The target was a peptidylprolyl isomerase from Flavobacteriaceae.

Target sequence: MKKLFTIIVLFIGVTTYSQDPLLQNSNAKVEMEAKELTNQYTAKLSLTGEQQLLFEQKVAEFLISRNKIEAKYSGKEKLNKLYKLQKEETAEMNDILTRPQLEVYKRVKLKFQPLDEVKTE

Starting nanobody, numbered sequentially along the chain: QVQLQESGGGLVQAGGSLRLSCAASGSIDRILFMGWYRQAPGKQRELVAAITGSGDTKYANSVKGRFTISRDNAANTVYLQMNSLKPEDTAVYYCNVLVLSPYHSRPDYWGQGTQVTVSS

Structure prediction before any mutation:
């Protein structure tokens, strides 16, 4: 089986090159991912235009934080930190979503933003 | 496991056109985005174009107006139409797909790469 992680190995080997292209491209990926997640949530939560803007910004913030955790930690420690981050994101959505929207958000969140083996609250 | 099949690369004269394609298959729950990155000799990999599951697009400034990304929703296939090619577009082009999967939070898959060479 061909290893799909060839690109990851290359990045380890070129960290001293000129610039880190993953860092430069990470913002573009985060923007696209946040936009797509917000589109999916909009359909389930019936988000208004203002809610969509705030929601997308919040998702982008938490995706950046997730990327930092994934870059720095591994194994159980990574999973525990990601689980804590997910709870924090849910709590902060209270400032953007109505109570009925928040209840739907909590229900569908694991489908749209899953974590491996993390137990849900 | 998701598999990516890339095609469409090759040698072309400056001003010419190529069309890259990348088909995703396997256990795909939902595609968050599909896109193309490139890496020229001695340079770092950079985003060329991406399209979300909902159809929103993003392009590198260096290719706007010349490259068009599109997709076939039924086939989970993304296309990159590259027009008005320049020697500086010479690179290995990699398909990139971000999906939701029941086994991973947000797996990020890369193709093996296809060479595009633009001669003067």
């Amino acid at each position: 089986m061909k290893k799909l992680f060839t690109i990851i190995v290359l990045f380890i080997g070129v960290t001293t090159y000129s610039q880190d292209p993953l860092l430069q491209n990470s913002n573009a990926k985060v923007e696209m991912e946040a936009k797509e997640l917000t589109n999916q949530y909009t359909a389930k939560l019936s988000l208004t235009g203002e809610q969509q803007l705030l929601f997308e910004q919040k998702v982008a913030e938490f995706l950046i934080s997730r990327n930092k955790i994934e870059a720095k930690y591994s194994g159980k420690e990574k999973l525990n930190k990601l689980y804590k981050l997910q709870k924090e994101e849910t709590a902060e959505m209270n400032d953007i979503l109505t109570r009925p929207q928040l209840e739907v958000y909590k229900r569908v969140k694991l489908k749209f933003q899953p974590l491996d083996e993390v137990k849900t609250e | 496991q998701v598999q990516l099949q890339e095609s469409g690369g090759g040698l072309v004269q400056a001003g010419g056109s190529l069309r890259l394609s990348c088909a995703a298959s396997g256990s795909i729950d939902r595609i968050l985005f599909m896109g193309w990155y490139r890496q020229a000799p001695g340079k770092q990999r950079e985003l060329v174009a991406a399209i979300t599951g909902s159809g929103d697009t993003k392009y590198a400034n260096s290719v706007k107006g010349r490259f068009t990304i599109s997709r076939d929703n039924a086939a989970n296939t993304v296309y990159l139409q590259m027009n008005s090619l320049k020697p500086e577009d010479t690179a290995v082009y990699y398909c990139n797909v971000l999906v939701l999967s029941p086994y991973h939070s947000r797996p990020d898959y890369w193709g093996q790469g296809t060479q595009v060479t633009v001669s003067s």

All structures and binding outcomes here are computed predictions, with no experimental measurement behind them.

Trial 1 changed R to H at position 30 in CDR1 and D to Y at position 56 in CDR2, and the nanobody was predicted to bind better. R30 had hydrogen-bonded to target Q40 but lay near the like charge of target K111; H30 kept that bond and added one to target E36. Y56 gave up the aspartate's hydrogen bond to target N39 and lay against target M32 as well as K35. Less repulsion or broader packing could explain the gain, and both mutations entered the running best.

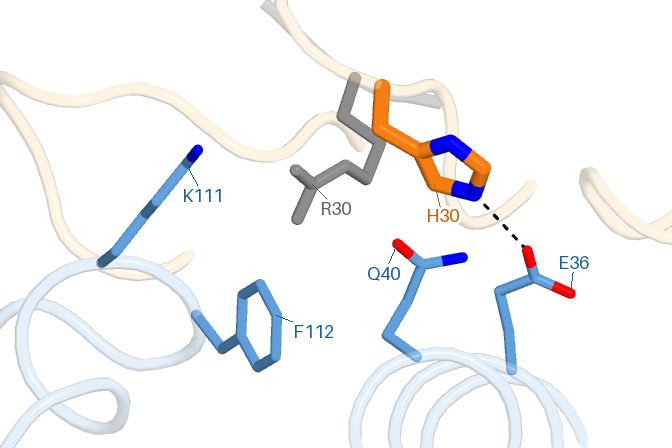
R to H at position 30, with the old side chain in gray, the new one in orange and target E36, Q40, K111 and F112 in blue. These views use one predicted model apiece and draw its polar contacts as dashes; the text counts only contacts that most of the models share.

In trial 2, I to R at position 31 in CDR1 and I to T at position 51 in CDR2 were predicted to impair binding greatly. The isoleucines had only grazed target E36 and M32, respectively, yet the variant could not be placed reliably on the target. They may have supported the shapes of their loops, and both were retained.

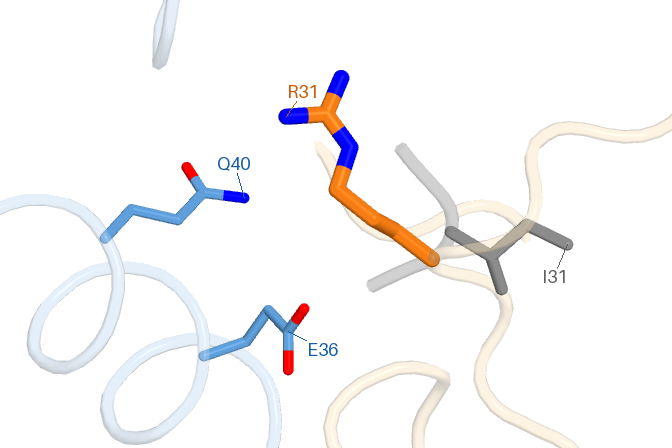
I to R at position 31, with target E36 and Q40.

Trial 3 changed G to S at position 53 in CDR2, and the predicted effect was negative. The glycine had sat just within reach of target E36, and the serine variant had no dependable binding arrangement. This turn may lack room for a side chain or need a backbone shape that favors glycine.

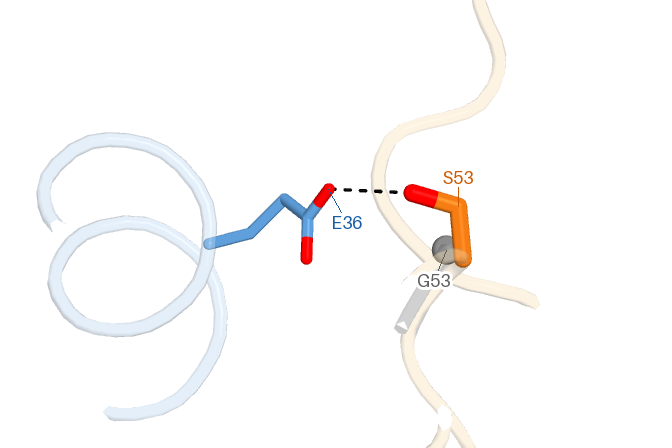
G to S at position 53, beside target E36.

With S to R at position 54 in CDR2, the nanobody of trial 4 was far less likely to bind, by the model. S54 had hydrogen-bonded to target E36 through both backbone and side chain. Although arginine can pair with glutamate, no trustworthy complex emerged, suggesting that a long side chain could not replace this compact arrangement.

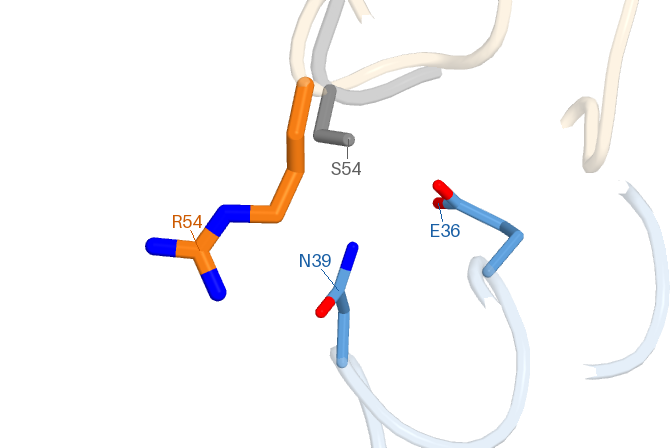
S to R at position 54, with target E36 and N39.

Trial 5 combined D to F at position 29 in CDR1 with L to N at position 100 in CDR3, and predicted binding was about the same. Either residue at position 29 only brushed target K111. Position 100 exchanged packing against target F112 for a hydrogen bond to target Q40, while binder H30 lost its own bond to that glutamine. These changes and the contacts gained by binder Y37, G53 and S54 may have balanced out. Neither mutation was kept.

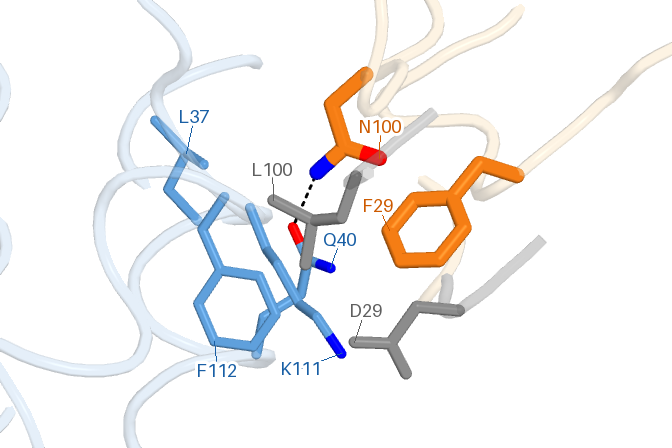
L to N at position 100 and D to F at position 29, with target L37, Q40, K111 and F112.

Trial 6 changed I to L at position 31 and F to V at position 33, both in CDR1, and the variant was predicted to bind worse. F33 had covered target K29 and M32, whereas the smaller valine reached only M32, and L31 made no lasting contact. Binder Y37 now met target K29, but hydrogen bonds from binder N96 to that lysine and from binder H30 to target E36 disappeared. Loss of the aromatic ring was a plausible cause, though it was not tested alone.

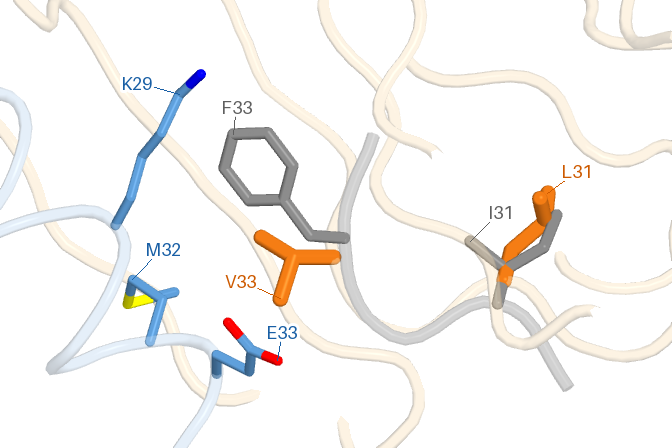
F to V at position 33 and I to L at position 31, with target K29, M32 and E33.

In trial 7, D to F at position 29 alone left predicted binding essentially unchanged. Like the aspartate, the phenylalanine stayed at the fringe of target K111, apparently too peripheral to matter, and it was not adopted.

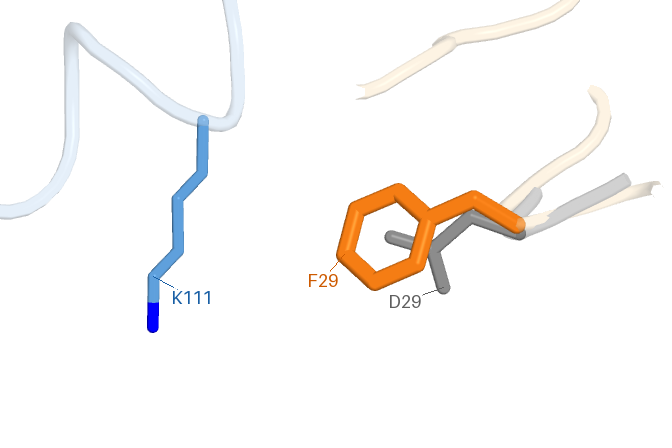
D to F at position 29, near target K111.

Trial 8 paired a reversion, H to R at position 30, with L to N at position 100, and this was predicted to impair binding. The arginine held no steady contact, forfeiting the histidine's hydrogen bonds to target E36 and Q40. N100 bonded to the backbone of target F112 instead of packing against that residue. Because N100 had been tolerated in trial 5, the reversion was the likelier cause.

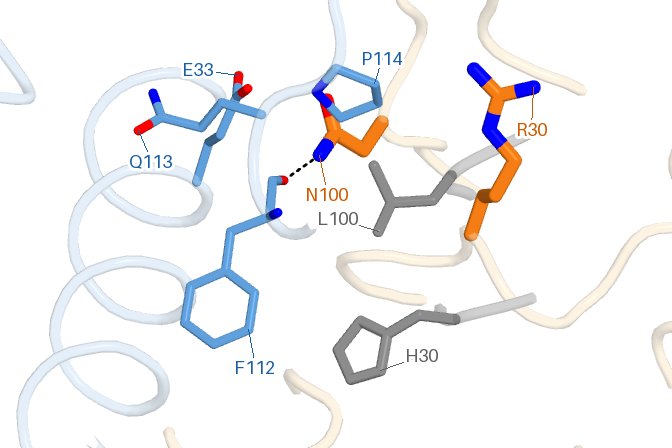
L to N at position 100 and H to R at position 30, with the old binder laid onto the new pose beside target E33, F112, Q113 and P114.

For S to T at position 54, in trial 9, the predicted effect was negative. The threonine hydrogen-bonded to target E36 and N39, but the backbone bond to E36 was lost and the nanobody shifted on the target. Together with the arginine result, this suggested a site too tight for even an extra methyl group.

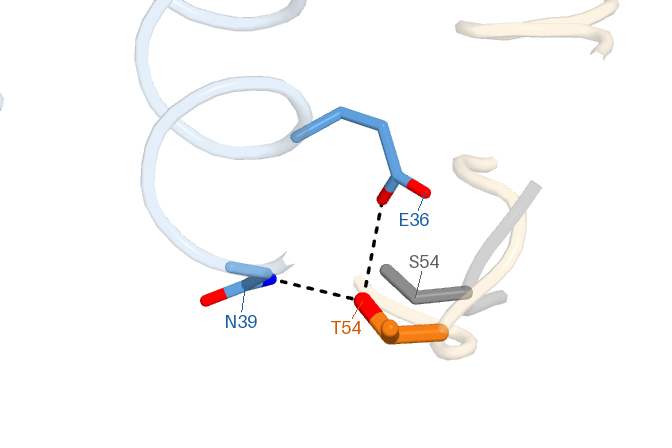
S to T at position 54, with target E36 and N39.

Trial 10 changed T to V at position 57 in CDR2, and the predicted effect was neutral. The threonine had only skimmed target M32, and the similarly sized valine made no persistent contact. The hydroxyl therefore seemed dispensable, but the running best kept T57.

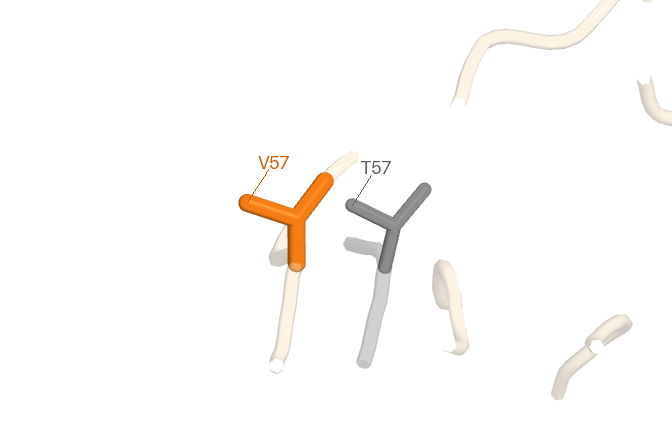
T to V at position 57, with no target residue close enough to be drawn.

Trial 11 changed S to K at position 105 and P to G at position 107, both in CDR3, and the nanobody was predicted to bind far better. S105 had rested against target L115 and D116 and hydrogen-bonded to the latter. K105 instead packed against target V118, which G107 also touched lightly. Elsewhere, binder F33, Y37 and G53 gained contacts with target E33, K29 and E36, respectively, while binder H30 lost its bond to target Q40. Replacing the rigid proline may have let the loop resettle, with the lysine's long chain supplying packing rather than a salt bridge. Their contributions were not separated, and both were carried forward.

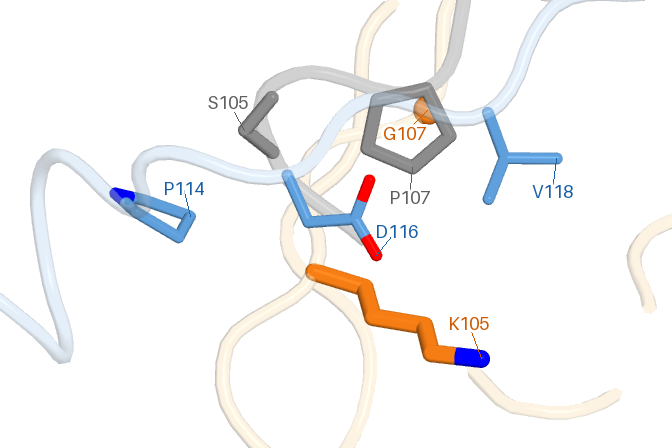
S to K at position 105 and P to G at position 107, with the old binder laid onto the new pose beside target P114, D116 and V118.

Trial 12 made L to N at position 100 alone in the new running best, and the variant was about as likely to bind, by the model. The leucine had packed against target F112 and P114; the asparagine kept the P114 contact and hydrogen-bonded to the F112 backbone. The polar bond apparently offset the lost packing, and L100 stayed.

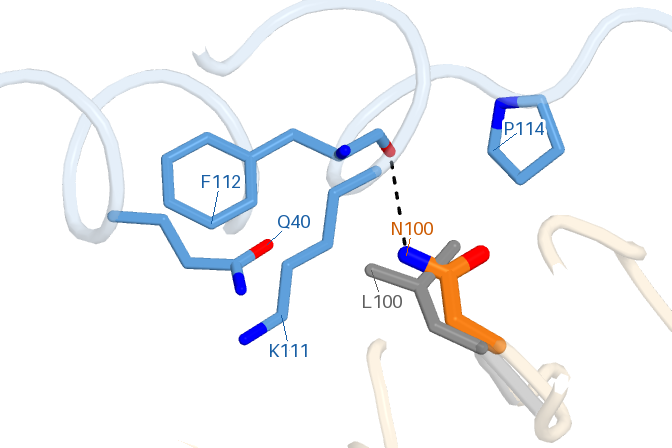
L to N at position 100, with target Q40, K111, F112 and P114.

In trial 13, L to N at position 98 in CDR3 was predicted to improve binding. The leucine had lain against the charged target E33, whereas the asparagine only just reached target K29. Binder R106 traded its salt bridge with target E33 for one with target E70 and gained packing against target E117. The benefit may thus have come from removing a hydrophobic group beside a charge, or indirectly from the repositioned arginine. N98 joined the running best.

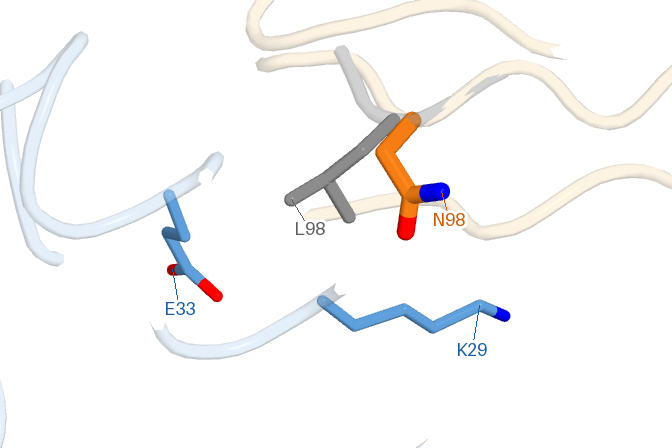
L to N at position 98, with target K29 and E33.

Trial 14 changed H to G at position 30 and Y to D at position 56, and the predicted effect was strongly negative. Glycine lost the histidine's hydrogen bond to target E36 and its packing against target Q40. The aspartate still met target K35 and bonded to target N39, but lacked the tyrosine's packing against target M32 and hydrogen bond to target E31. The nanobody also shifted, perhaps because CDR1 and CDR2 were loosened together.

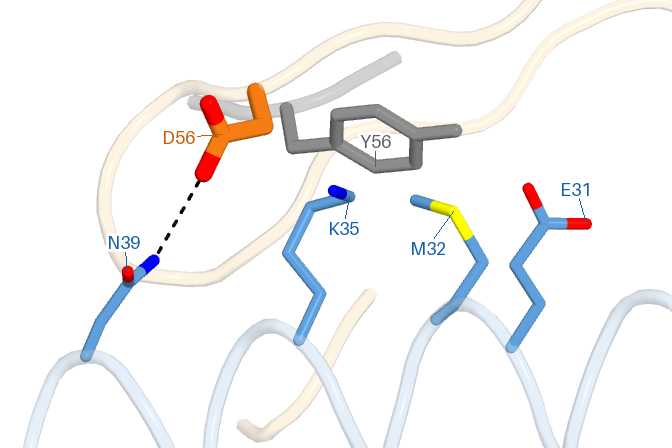
Y to D at position 56, with target E31, M32, K35 and N39.

In trial 15, H to K at position 104 in CDR3 made no appreciable difference to predicted binding. The histidine had lain loosely near target L110, K111, P114 and D116, and the lysine only near P114. Neither seemed to contribute much, and H104 remained.

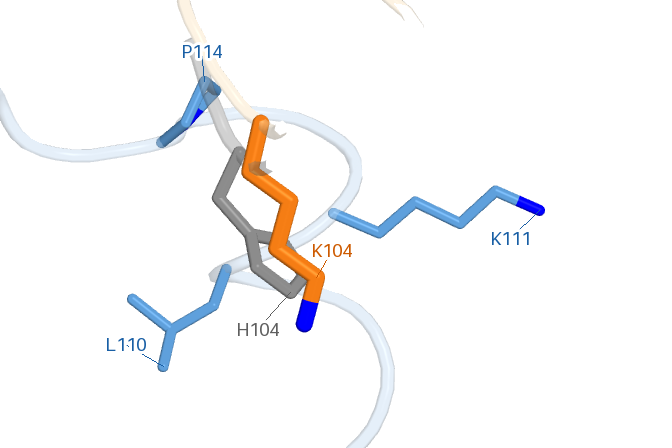
H to K at position 104, with target L110, K111 and P114.

Trial 16 changed Y to L at position 56 and L to M at position 100, and the variant was predicted to bind far worse. L56 kept contact with target K35 but lost target E31 and M32, while M100 kept target P114 but lost target F112. Binder K105 and R106 also lost contacts along target D116 to V118. As in trial 14, removal of the tyrosine accompanied a large decline, although the methionine could also have disturbed CDR3.

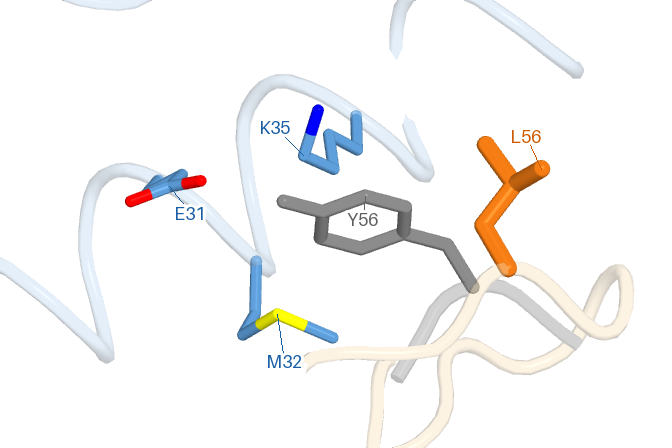
Y to L at position 56, with target E31, M32 and K35.

The best design overall came from trial 13 and differed from the start by H30, Y56, N98, K105 and G107. It was predicted to bind far better than the starting nanobody, with a confidently modelled interface.

Final sequence: QVQLQESGGGLVQAGGSLRLSCAASGSIDHILFMGWYRQAPGKQRELVAAITGSGYTKYANSVKGRFTISRDNAANTVYLQMNSLKPEDTAVYYCNVNVLSPYHKRGDYWGQGTQVTVSS

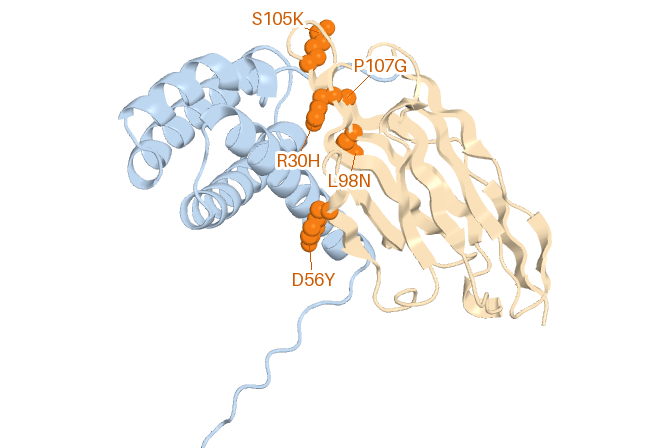
The final complex, with the target in pale blue, the binder in pale orange and the side chains that differ from the start as orange spheres.

Along the target's helical face from K29 to Q40, the predictions favored aromatic packing bordered by hydrogen bonds. Binder F33 and Y56 covered target M32, with the tyrosine also bonding to target E31, while binder H30 and the small G53 and S54 bonded to target E36. Binder K58 and D108 supplied complementary charges for target E31 and K29. In CDR3, the predictions favored a small polar residue at position 98 and lysine at 105 together with glycine at 107. In that setting, binder R106 formed salt bridges with target E70 and E117 and paired with the backbone of target D116 and V118.

Binder positions 29, 57 and 104 tolerated the mutations tried, and position 100 accepted leucine or asparagine. The predictions argued against larger side chains at positions 53 and 54. Less directly, because these mutations came in pairs, they also argued against losing H30, the aromatic rings at 33 and 56, or the isoleucines at 31 and 51.